Designing an antibody Fv against MutT

A glutamate on a helix of the target lies where the binder's chains meet, within reach of a leucine from VH and a tyrosine and lysine from VL. The target is the 8-oxo-dGTP diphosphatase MutT from Marinicella. All structures and outcomes here are model predictions, not experimental results.

Target: MPRSLDLSKGPVIEVVVLVLENHQGDVLITQRKADAHLANYWEFPGGKVESGENLSQALKRECIEEIDHAPNRVEHILTLNHEYPSRTVRIQVFHEISTHPKVKPIESQSMKWVPFDELQHHQLPPANTPILEYLHKRNKNQNHQTN

Starting Fv: VH: QVQLQESGAELVRPGASVKLSCKASGYIFTYPLINWVKQRPGQGLEWIGNIDPDNGGTNYNQKFKDKATLTVDKSSNTAYIQLSSPTSEDSAVYYCTRIFLGINYWGQGTTLTVSA VL: DIQLTQSPALMSASPGEKVTMTCSASSSVNYMYWYQQKPRSSPKPWIYLTSKLASGVPARFSGSGSGTSYSLTISSMEAEDAATYYCQQEFDLPLTFGGGTKLELK

Here is the predicted structure of the unmutated complex.
């Protein structure tokens, strides 16, 4: 019975992030503010799932709040679990290709559209490295399958 | 392939300001964050700070806040570290790093010697 | 600041021996990074995200740990593995390194 097994293991905190790709194949990243922890690091739009939300609702809320974008026709591409001292953070990664994205940096210092080849050269928090690795492999596979 | 080419060894007198460079080639000219690391003989590695070449934003280790100034020149793909009022404590190898898939890759290092 | 303590500072191993060195953090971190440095060379990325091998790192190397306790293991020592190994945390600024473990061929 796992009920009291691990008092040092806290709740699971669900986080949703969006890999938003435009028709040119560029991905949107946003820059953390200069006065934030890990200042000037880059990240994908997203945030914590709140009480009473499913993953789709949280993704929509966060993307509207952060970049004024309502996700449409998303694919769930990756789930990551990260262990912290008092909690597990589970990152649910969604991918969308949008032909006419109308985005703006509402909560971030800045944002930019980066080609997949350039994305790997950006500094993101360590927990996001597996996302970069996944996207790097996926992009290479798509390029090899193109005729 | 990205390469980091750091400036050559420097010999300076105490108090003479010095500026070391780190030139990147082989990738898109807007770098990720560049980290700078100091290594004194027998003292291990110390992180000095980093700089975002896109907007010049910096993070400094408080220990180096009054010693080091990090800058970039986008037109030449070059990052710089300037050391103010060098003393013998500043004699070390200075490294710059670049990011690929969340991993830091290091330049060859620049040896700075501050003569007595 | 998160202080990293590596143990032992100096060790020797014969070819074929299993090698384990440790890195202890003063507070919990998510991941540990390891670098290999040989004399007159820059540090090379070796292990990232605690347990993933950097490109070109032999499969005899492994990393493990969580919270405040991390280790690097070589399943079977080879002469080329003689080097100094540094651990690093990127959980919080300032970024910090361990003092290093010098591994010598016996």
């Amino acid at each position: 019975m796992p009920r009291s097994l691990d008092l040092s293991k806290g709740p699971v905190i669900e986080v949703v992030v969006l890999v938003l790709e435009n028709h040119q194949g560029d991905v949107l990243i946003t820059q953390r503010k200069a006065d934030a922890h890990l200042a000037n690091y880059w990240e994908f739009p997203g945030g914590k799932v709140e009480s009473g939300e499913n993953l789709s609702q949280a993704l929509k809320r966060e993307c509207i709040e952060e970049i004024d974008h309502a996700p449409n026709r998303v694919e769930h591409i990756l789930t990551l679990n990260h262990e912290y001292p008092s909690r597990t953070v589970r990152i649910q990664v969604f991918h969308e290709i949008s032909t006419h994205p109308k985005v703006k940096p509402i909560e971030s210092q800045s944002m930019k559209w980066v080609p997949f080849d350039e994305l790997q050269h950006h500094q993101l928090p360590p927990a996001n490295t597996p996302i970069l690795e996944y996207l790097h492999k996926r992009n290479k596979n798509q390029n090899h399958q193109t005729n | 392939q990205v390469q980091l080419q750091e400036s050559g060894a420097e010999l300076v007198r105490p108090g003479a300001s010095v500026k070391l460079s780190c030139k990147a080639s082989g990738y898109i000219f807007t770098y990720p964050l560049i980290n700078w690391v100091k290594q004194r003989p027998g003292q291990g590695l110390e992180w000095i700070g980093n700089i975002d070449p896109d907007n010049g934003g910096t993070n400094y280790n408080q220990k180096f806040k009054d010693k080091a100034t990090l800058t970039v020149d986008k037109s030449s793909n070059t990052a710089y570290i300037q050391l103010s009022s060098p003393t013998s404590e500043d004699s070390a190898v200075y490294y710059c790093t670049r990011i690929f898939l969340g991993i830091n890759y290091w330049g060859q290092g620049t040896t700075l010697t501050v003569s007595a | 600041d998160i202080q990293l303590t590596q143990s032992p500072a100096l060790m020797s191993a014969s070819p074929g021996e299993k090698v384990t060195m440790t890195c202890s953090a003063s507070s919990s971190v998510n991941y540990m990074y390891w670098y290999q440095q040989k004399p007159r060379s820059s540090p090379k990325p070796w292990i990232y995200l605690t347990s993933k091998l950097a490109s070109g790192v032999p499969a005899r190397f492994s990393g493990s740990g969580s919270g405040t306790s991390y280790s690097l293991t070589i399943s079977s020592m080879e002469a080329e593995d003689a080097a100094t190994y540094y651990c690093q945390q990127e959980f919080d600024l300032p970024l910090t390194f361990g003092g290093g473990t010098k591994l010598e061929l016996k």

Numbering runs sequentially along each chain. Binder residues are marked VH or VL, and unmarked residues belong to the target. Each mutant is built on the best design so far and compared with it.

The first mutant combines VH L33K, VL Y31W and VL F91I. VH Leu33 rests on Tyr41 and Gln123, VL Tyr31 hydrogen-bonds to His82 and leans on Pro126, and VL Phe91 grazes His37 and Tyr84. The change is predicted to reduce affinity greatly. No reliable pose emerges, so burying a lysine's charge is only one possible cause.

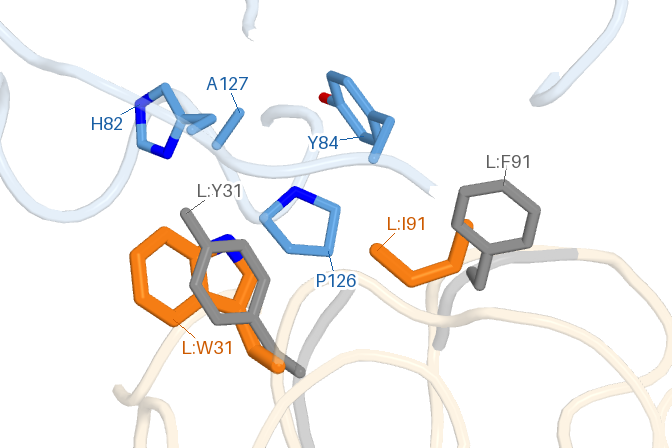
VL Y31W and F91I on the earlier pose near His82, Tyr84 and Pro126, with old side chains gray, new ones orange and the target blue. These views use one predicted model apiece and draw its polar contacts as dashes; the text goes by what most predictions agree on, which may be fewer bonds.

Next come VH F100Y, VH L101K and VL Y31F. VH Phe100 contacts Gln120 and His121, while VH Leu101 makes a backbone hydrogen bond with Gln120 and nestles against it, Leu132, Glu133 and His136. VL Tyr31 bonds to His82. With these introduced, predicted affinity falls sharply. The lysine holds only Gln120, the new tyrosine only His121, and the phenylalanine has no hydroxyl for His82. These losses probably add up.

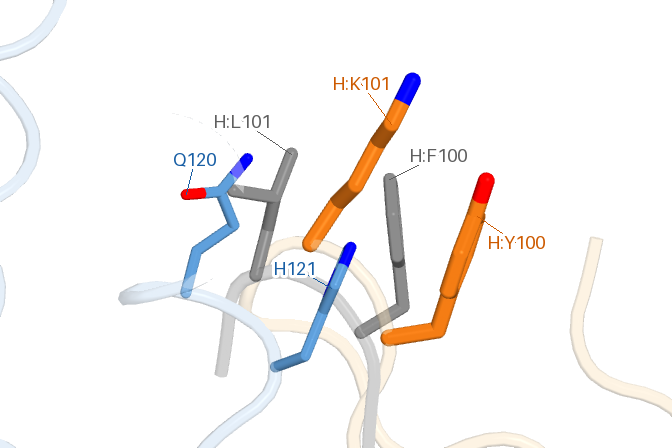
VH L101K and F100Y beside Gln120 and His121.

VH P32L, VL K52S and VL D92E replace a proline brushing His121, the lysine that forms a salt bridge with Glu133, and an aspartate bonded to His37. This mutant likely ranks far below the best design so far. Its placement is uncertain, though serine certainly lacks the charge for that bridge.

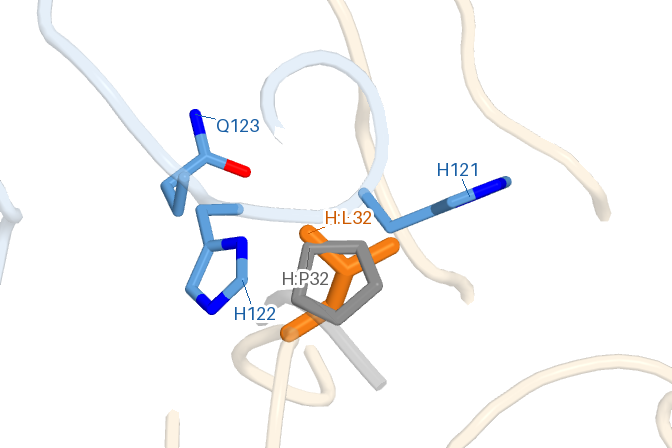
VH P32L near His121, His122 and Gln123.

In VH D52T, VH T58S and VL S28H, the old aspartate hydrogen-bonds to Gln31, while the threonine and serine merely skim Asn40 and Pro85, respectively. The modelled interface becomes much weaker. The histidine gains Tyr84 and a bond to the Glu83 backbone, but the Gln31 bond disappears and VH Leu101 leaves His136. The gains apparently cannot cover the losses.

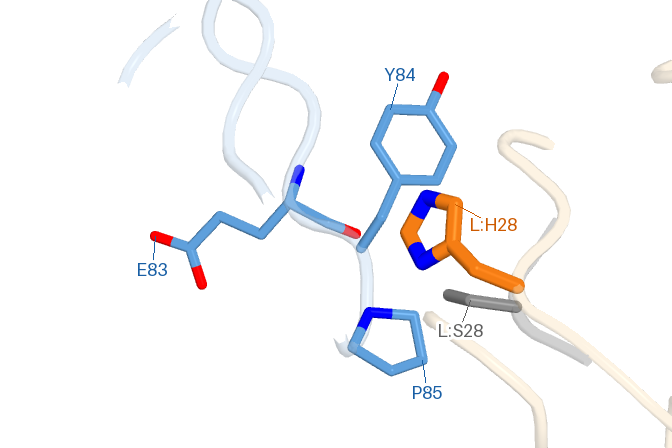
VL S28H beside Glu83, Tyr84 and Pro85.

VH D52F, VH L101M and VL Y31N alter the hydrogen-bond partners of Gln31, Gln120 and His82, respectively. The result is a large predicted loss of affinity. The phenylalanine settles on Asn40, Tyr41 and Gln123, but the pose shifts, the methionine loses the backbone bond, and the asparagine finds no lasting partner. VL Tyr48 also loses its bond to Glu133. New packing seems a poor trade for these polar anchors.

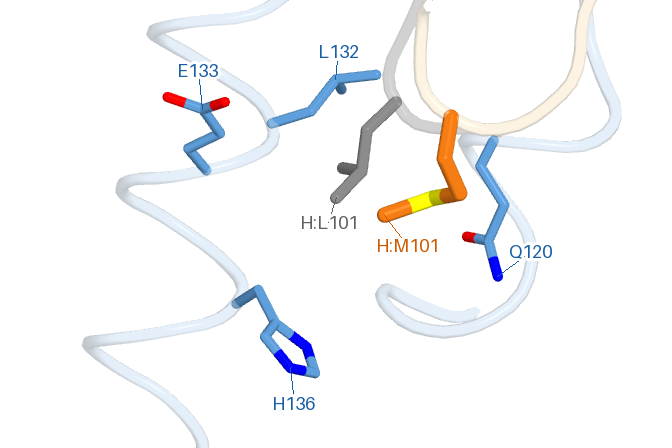
VH L101M near Gln120, Leu132, Glu133 and His136.

VH Y27I, VH L101T and VL L49F change a tyrosine lying on His121, the leucine against Leu132, and another leucine covering Pro126, Thr129 and Pro130. Computed affinity drops steeply. Without a trustworthy pose, we can only suspect that the new shapes fit these helices poorly.

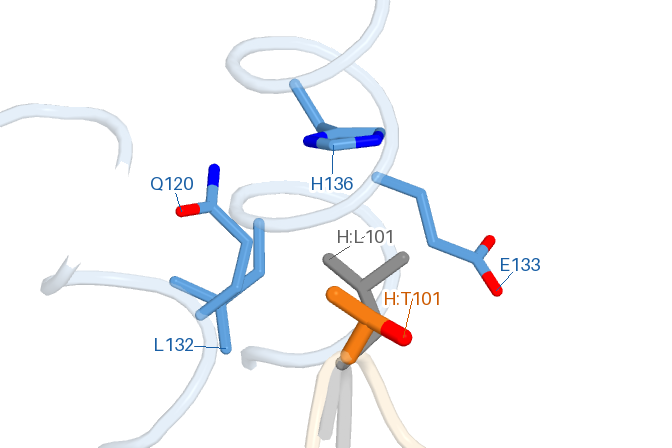
VH L101T on the earlier pose, with Gln120, Leu132, Glu133 and His136.

Consider VH I28G, P32I and I99T. VH Ile28 touches Glu118, VH Pro32 brushes His121, and VH Ile99 sits against His122 and Gln123. The mutant is expected to bind far less well than the best design so far. No dependable structure shows why, although both isoleucine replacements remove nonpolar surface.

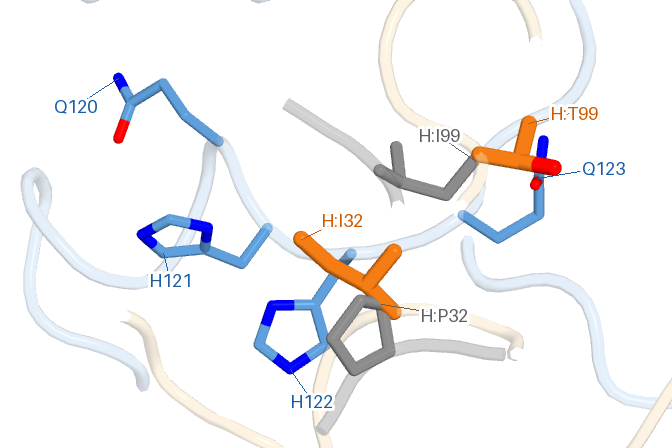
VH I99T and P32I on the earlier pose, near Gln120 through Gln123.

VH Y27K, VH D54G and VL Y48F replace the ring on His121, an aspartate with no steady partner, and the framework tyrosine bonded to Glu133. The interface is predicted to weaken greatly. The pose is unresolved, but phenylalanine cannot donate that bond, which may contribute.

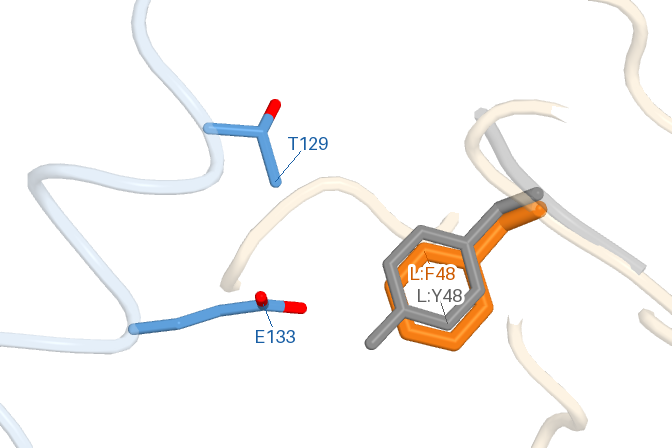
VL Y48F on the earlier pose, beside Thr129 and Glu133.

VH Y31S, VH G57L and VL K52R act on a tyrosine without stable contacts, a glycine just reaching Asn40, and the lysine paired with Glu133. The change is predicted to enhance affinity. The serine hydrogen-bonds to Glu118, the leucine lies against Asn40 and Gln109, and the arginine preserves the salt bridge. Elsewhere, VH Asn35 bonds to Gln123 and VL Glu90 to Tyr41. Filling unused positions while keeping the charge pair plausibly explains the gain, and all three replacements carry forward.

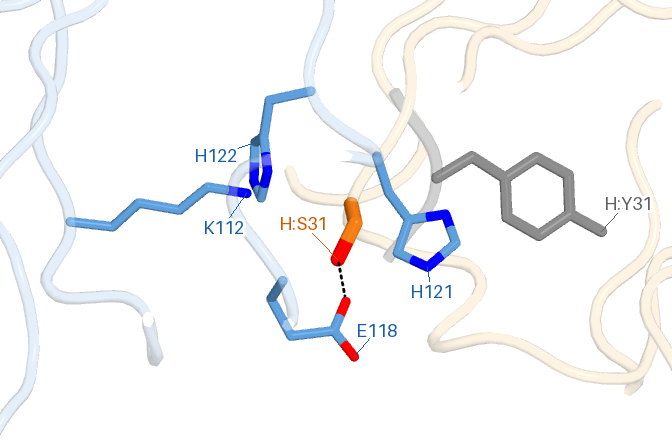
VH Y31S near Lys112, Glu118, His121 and His122.

Now take VH N59K, VL Y31L and VL Y33F. The asparagine bonds to the Ala39 backbone, both tyrosines rest on Pro126, and VL Tyr31 also holds His82 and Ala127. Predicted affinity plunges. There is no credible pose to inspect, but leucine cannot supply the His82 bond.

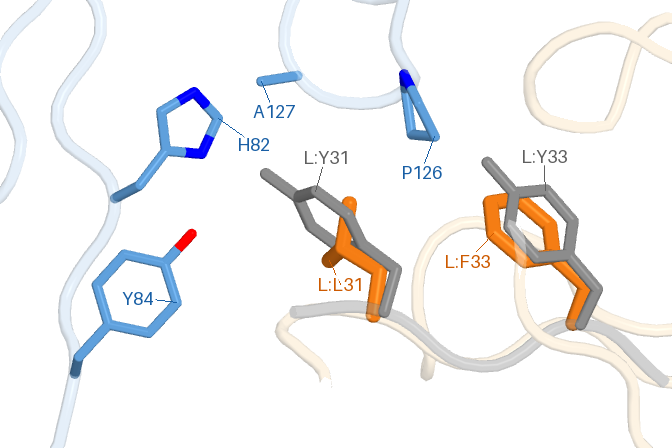
VL Y31L and Y33F on the earlier pose, with His82, Tyr84, Pro126 and Ala127.

VH N50W, VH L101H and VL L95F put rings in place of the leucine on the Gln120 and Leu132 patch and of two residues at the fringe of Tyr41. This mutant likely ranks far beneath the best design so far. Crowding is conceivable, but the model is too uncertain to show it.

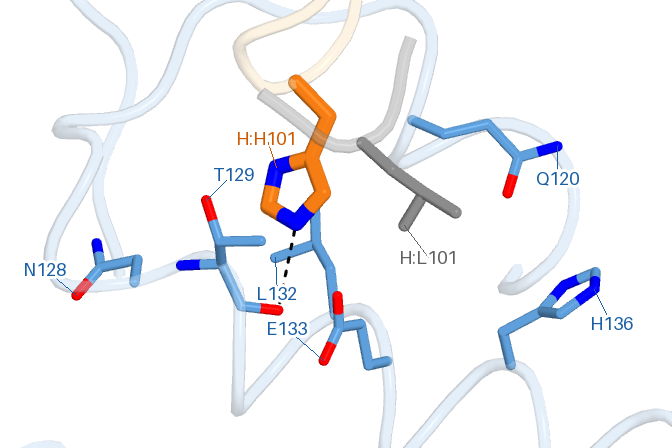
VH L101H near Gln120, Leu132, Glu133 and His136.

VH Y27W, VH N59H and VL L95F enlarge the residues that lie on His121, bond to Ala39 and graze Tyr41, respectively. The computed interface becomes much weaker. The histidine keeps the Ala39 bond and adds Asn40, and the phenylalanine meets Tyr41, but the tryptophan lets go of His121. Bonds from VH Ser31 to Glu118, VH Asn35 to Gln123 and VH Thr58 to Asn40 also vanish, suggesting that added bulk disturbs the wider fit.

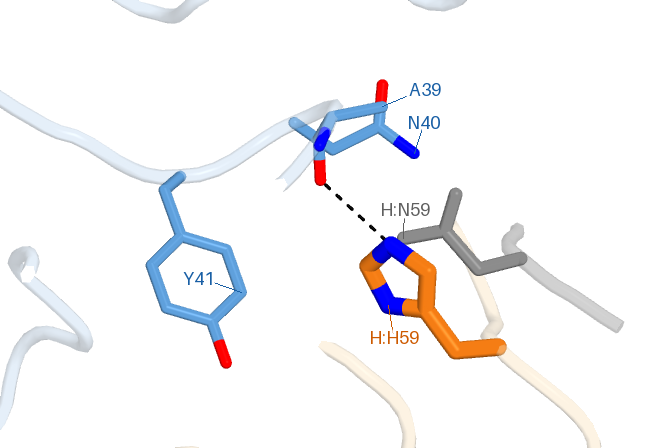
VH N59H beside Ala39, Asn40 and Tyr41.

With VH R98Q, VL N30W and VL L93M, the outgoing arginine barely reaches His121, the asparagine contacts Tyr84, and the leucine contacts Leu38. The change is predicted to reduce affinity. The tryptophan adds Val89 and the methionine Tyr41, but the glutamine has no steady partner, and VH loses Glu118 and the bond to Gln123. Gains for VL seem to come at the expense of VH.

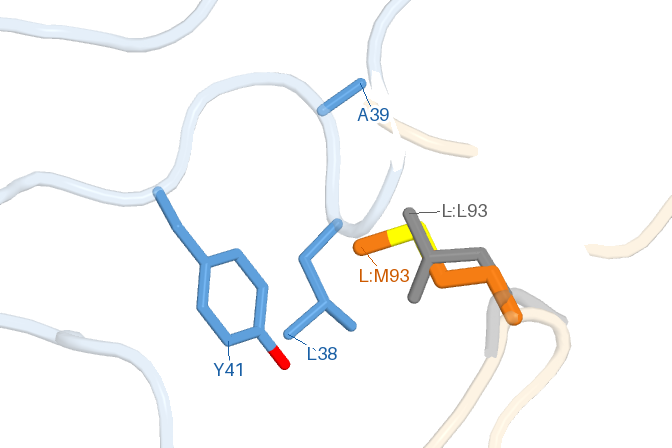
VL L93M beside Leu38, Ala39 and Tyr41.

VH I28T, P32A and L33F replace the isoleucine against Glu118, the proline near His121, and the leucine on Tyr41 and Gln123. Predicted affinity rises. The threonine hydrogen-bonds to Glu118, the alanine settles against His121, and the phenylalanine extends the leucine's contacts to Asn40 and Trp42, although VH Asn35 loses its Gln123 bond. A hydroxyl probably suits the carboxylate, and a ring the aromatic patch. The replacements carry forward together, with no way to divide the credit.

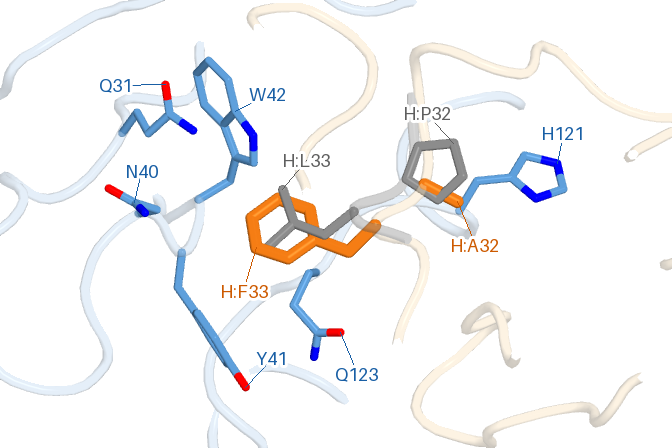
VH L33F and P32A with Asn40, Tyr41, Trp42, His121 and Gln123.

VH S31Y, VL E90Q and VL F91Y change the serine bonded to Glu118, the glutamate bonded to Tyr41 and Gln123, and a phenylalanine whose backbone bonds to His37. The mutant likely ranks alongside the best design so far and is not kept. VH Tyr31 spreads over Glu118, His121 and His122, and the His37 bond survives, but the glutamine loses the glutamate's bonds and VH Thr28 releases Glu118. New packing may roughly offset lost hydrogen bonds.

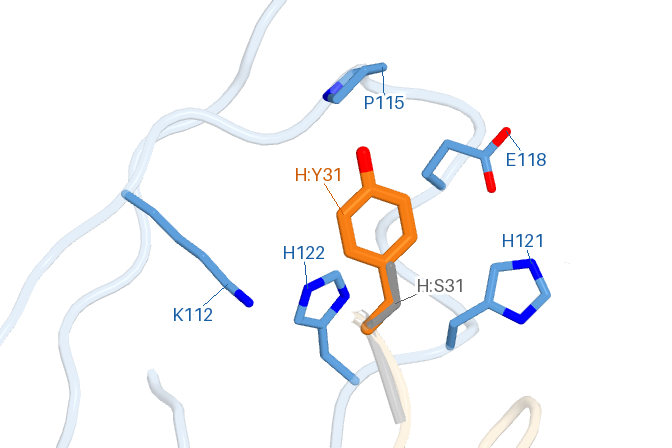
VH S31Y near Glu118, His121 and His122.

The best design overall carries VH I28T, Y31S, P32A, L33F and G57L with VL K52R. It has a confidently modelled interface and is predicted to bind far better than the start.

Final Fv: VH: QVQLQESGAELVRPGASVKLSCKASGYTFTSAFINWVKQRPGQGLEWIGNIDPDNGLTNYNQKFKDKATLTVDKSSNTAYIQLSSPTSEDSAVYYCTRIFLGINYWGQGTTLTVSA VL: DIQLTQSPALMSASPGEKVTMTCSASSSVNYMYWYQQKPRSSPKPWIYLTSRLASGVPARFSGSGSGTSYSLTISSMEAEDAATYYCQQEFDLPLTFGGGTKLELK

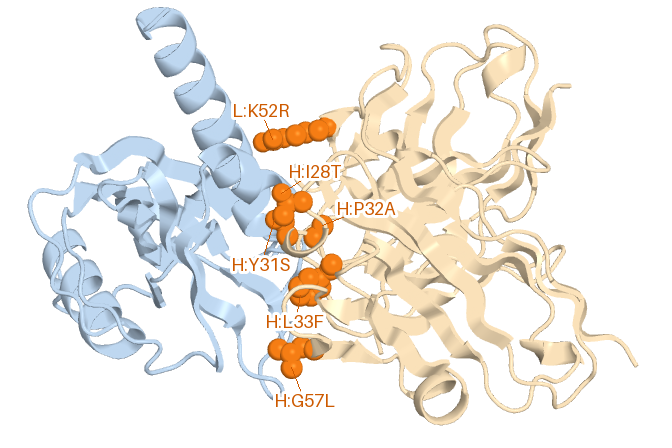
The final complex, with the target pale blue, the binder pale orange and side chains that differ from the start as orange spheres.

The predictions favor a positive charge at VL 52 and a tyrosine at VL 48 facing Glu133, small hydroxyl side chains at VH 28 and 31 facing Glu118 (though tyrosine at VH 31 is tolerated in one combination), and alanine at VH 32 against His121. They favor phenylalanine at VH 33 on Tyr41 and Trp42, and leucine at VH 57 on Asn40 and Gln109.

They also favor keeping VH Leu101 against Gln120 and Leu132, VH Tyr27 on His121, VH Asp52 bonded to Gln31, and VL Tyr31 bonded to His82. Every mutant altering one of these fares far worse, though always with other replacements present. What they disfavor is adding bulk or fringe contacts at the cost of established hydrogen bonds.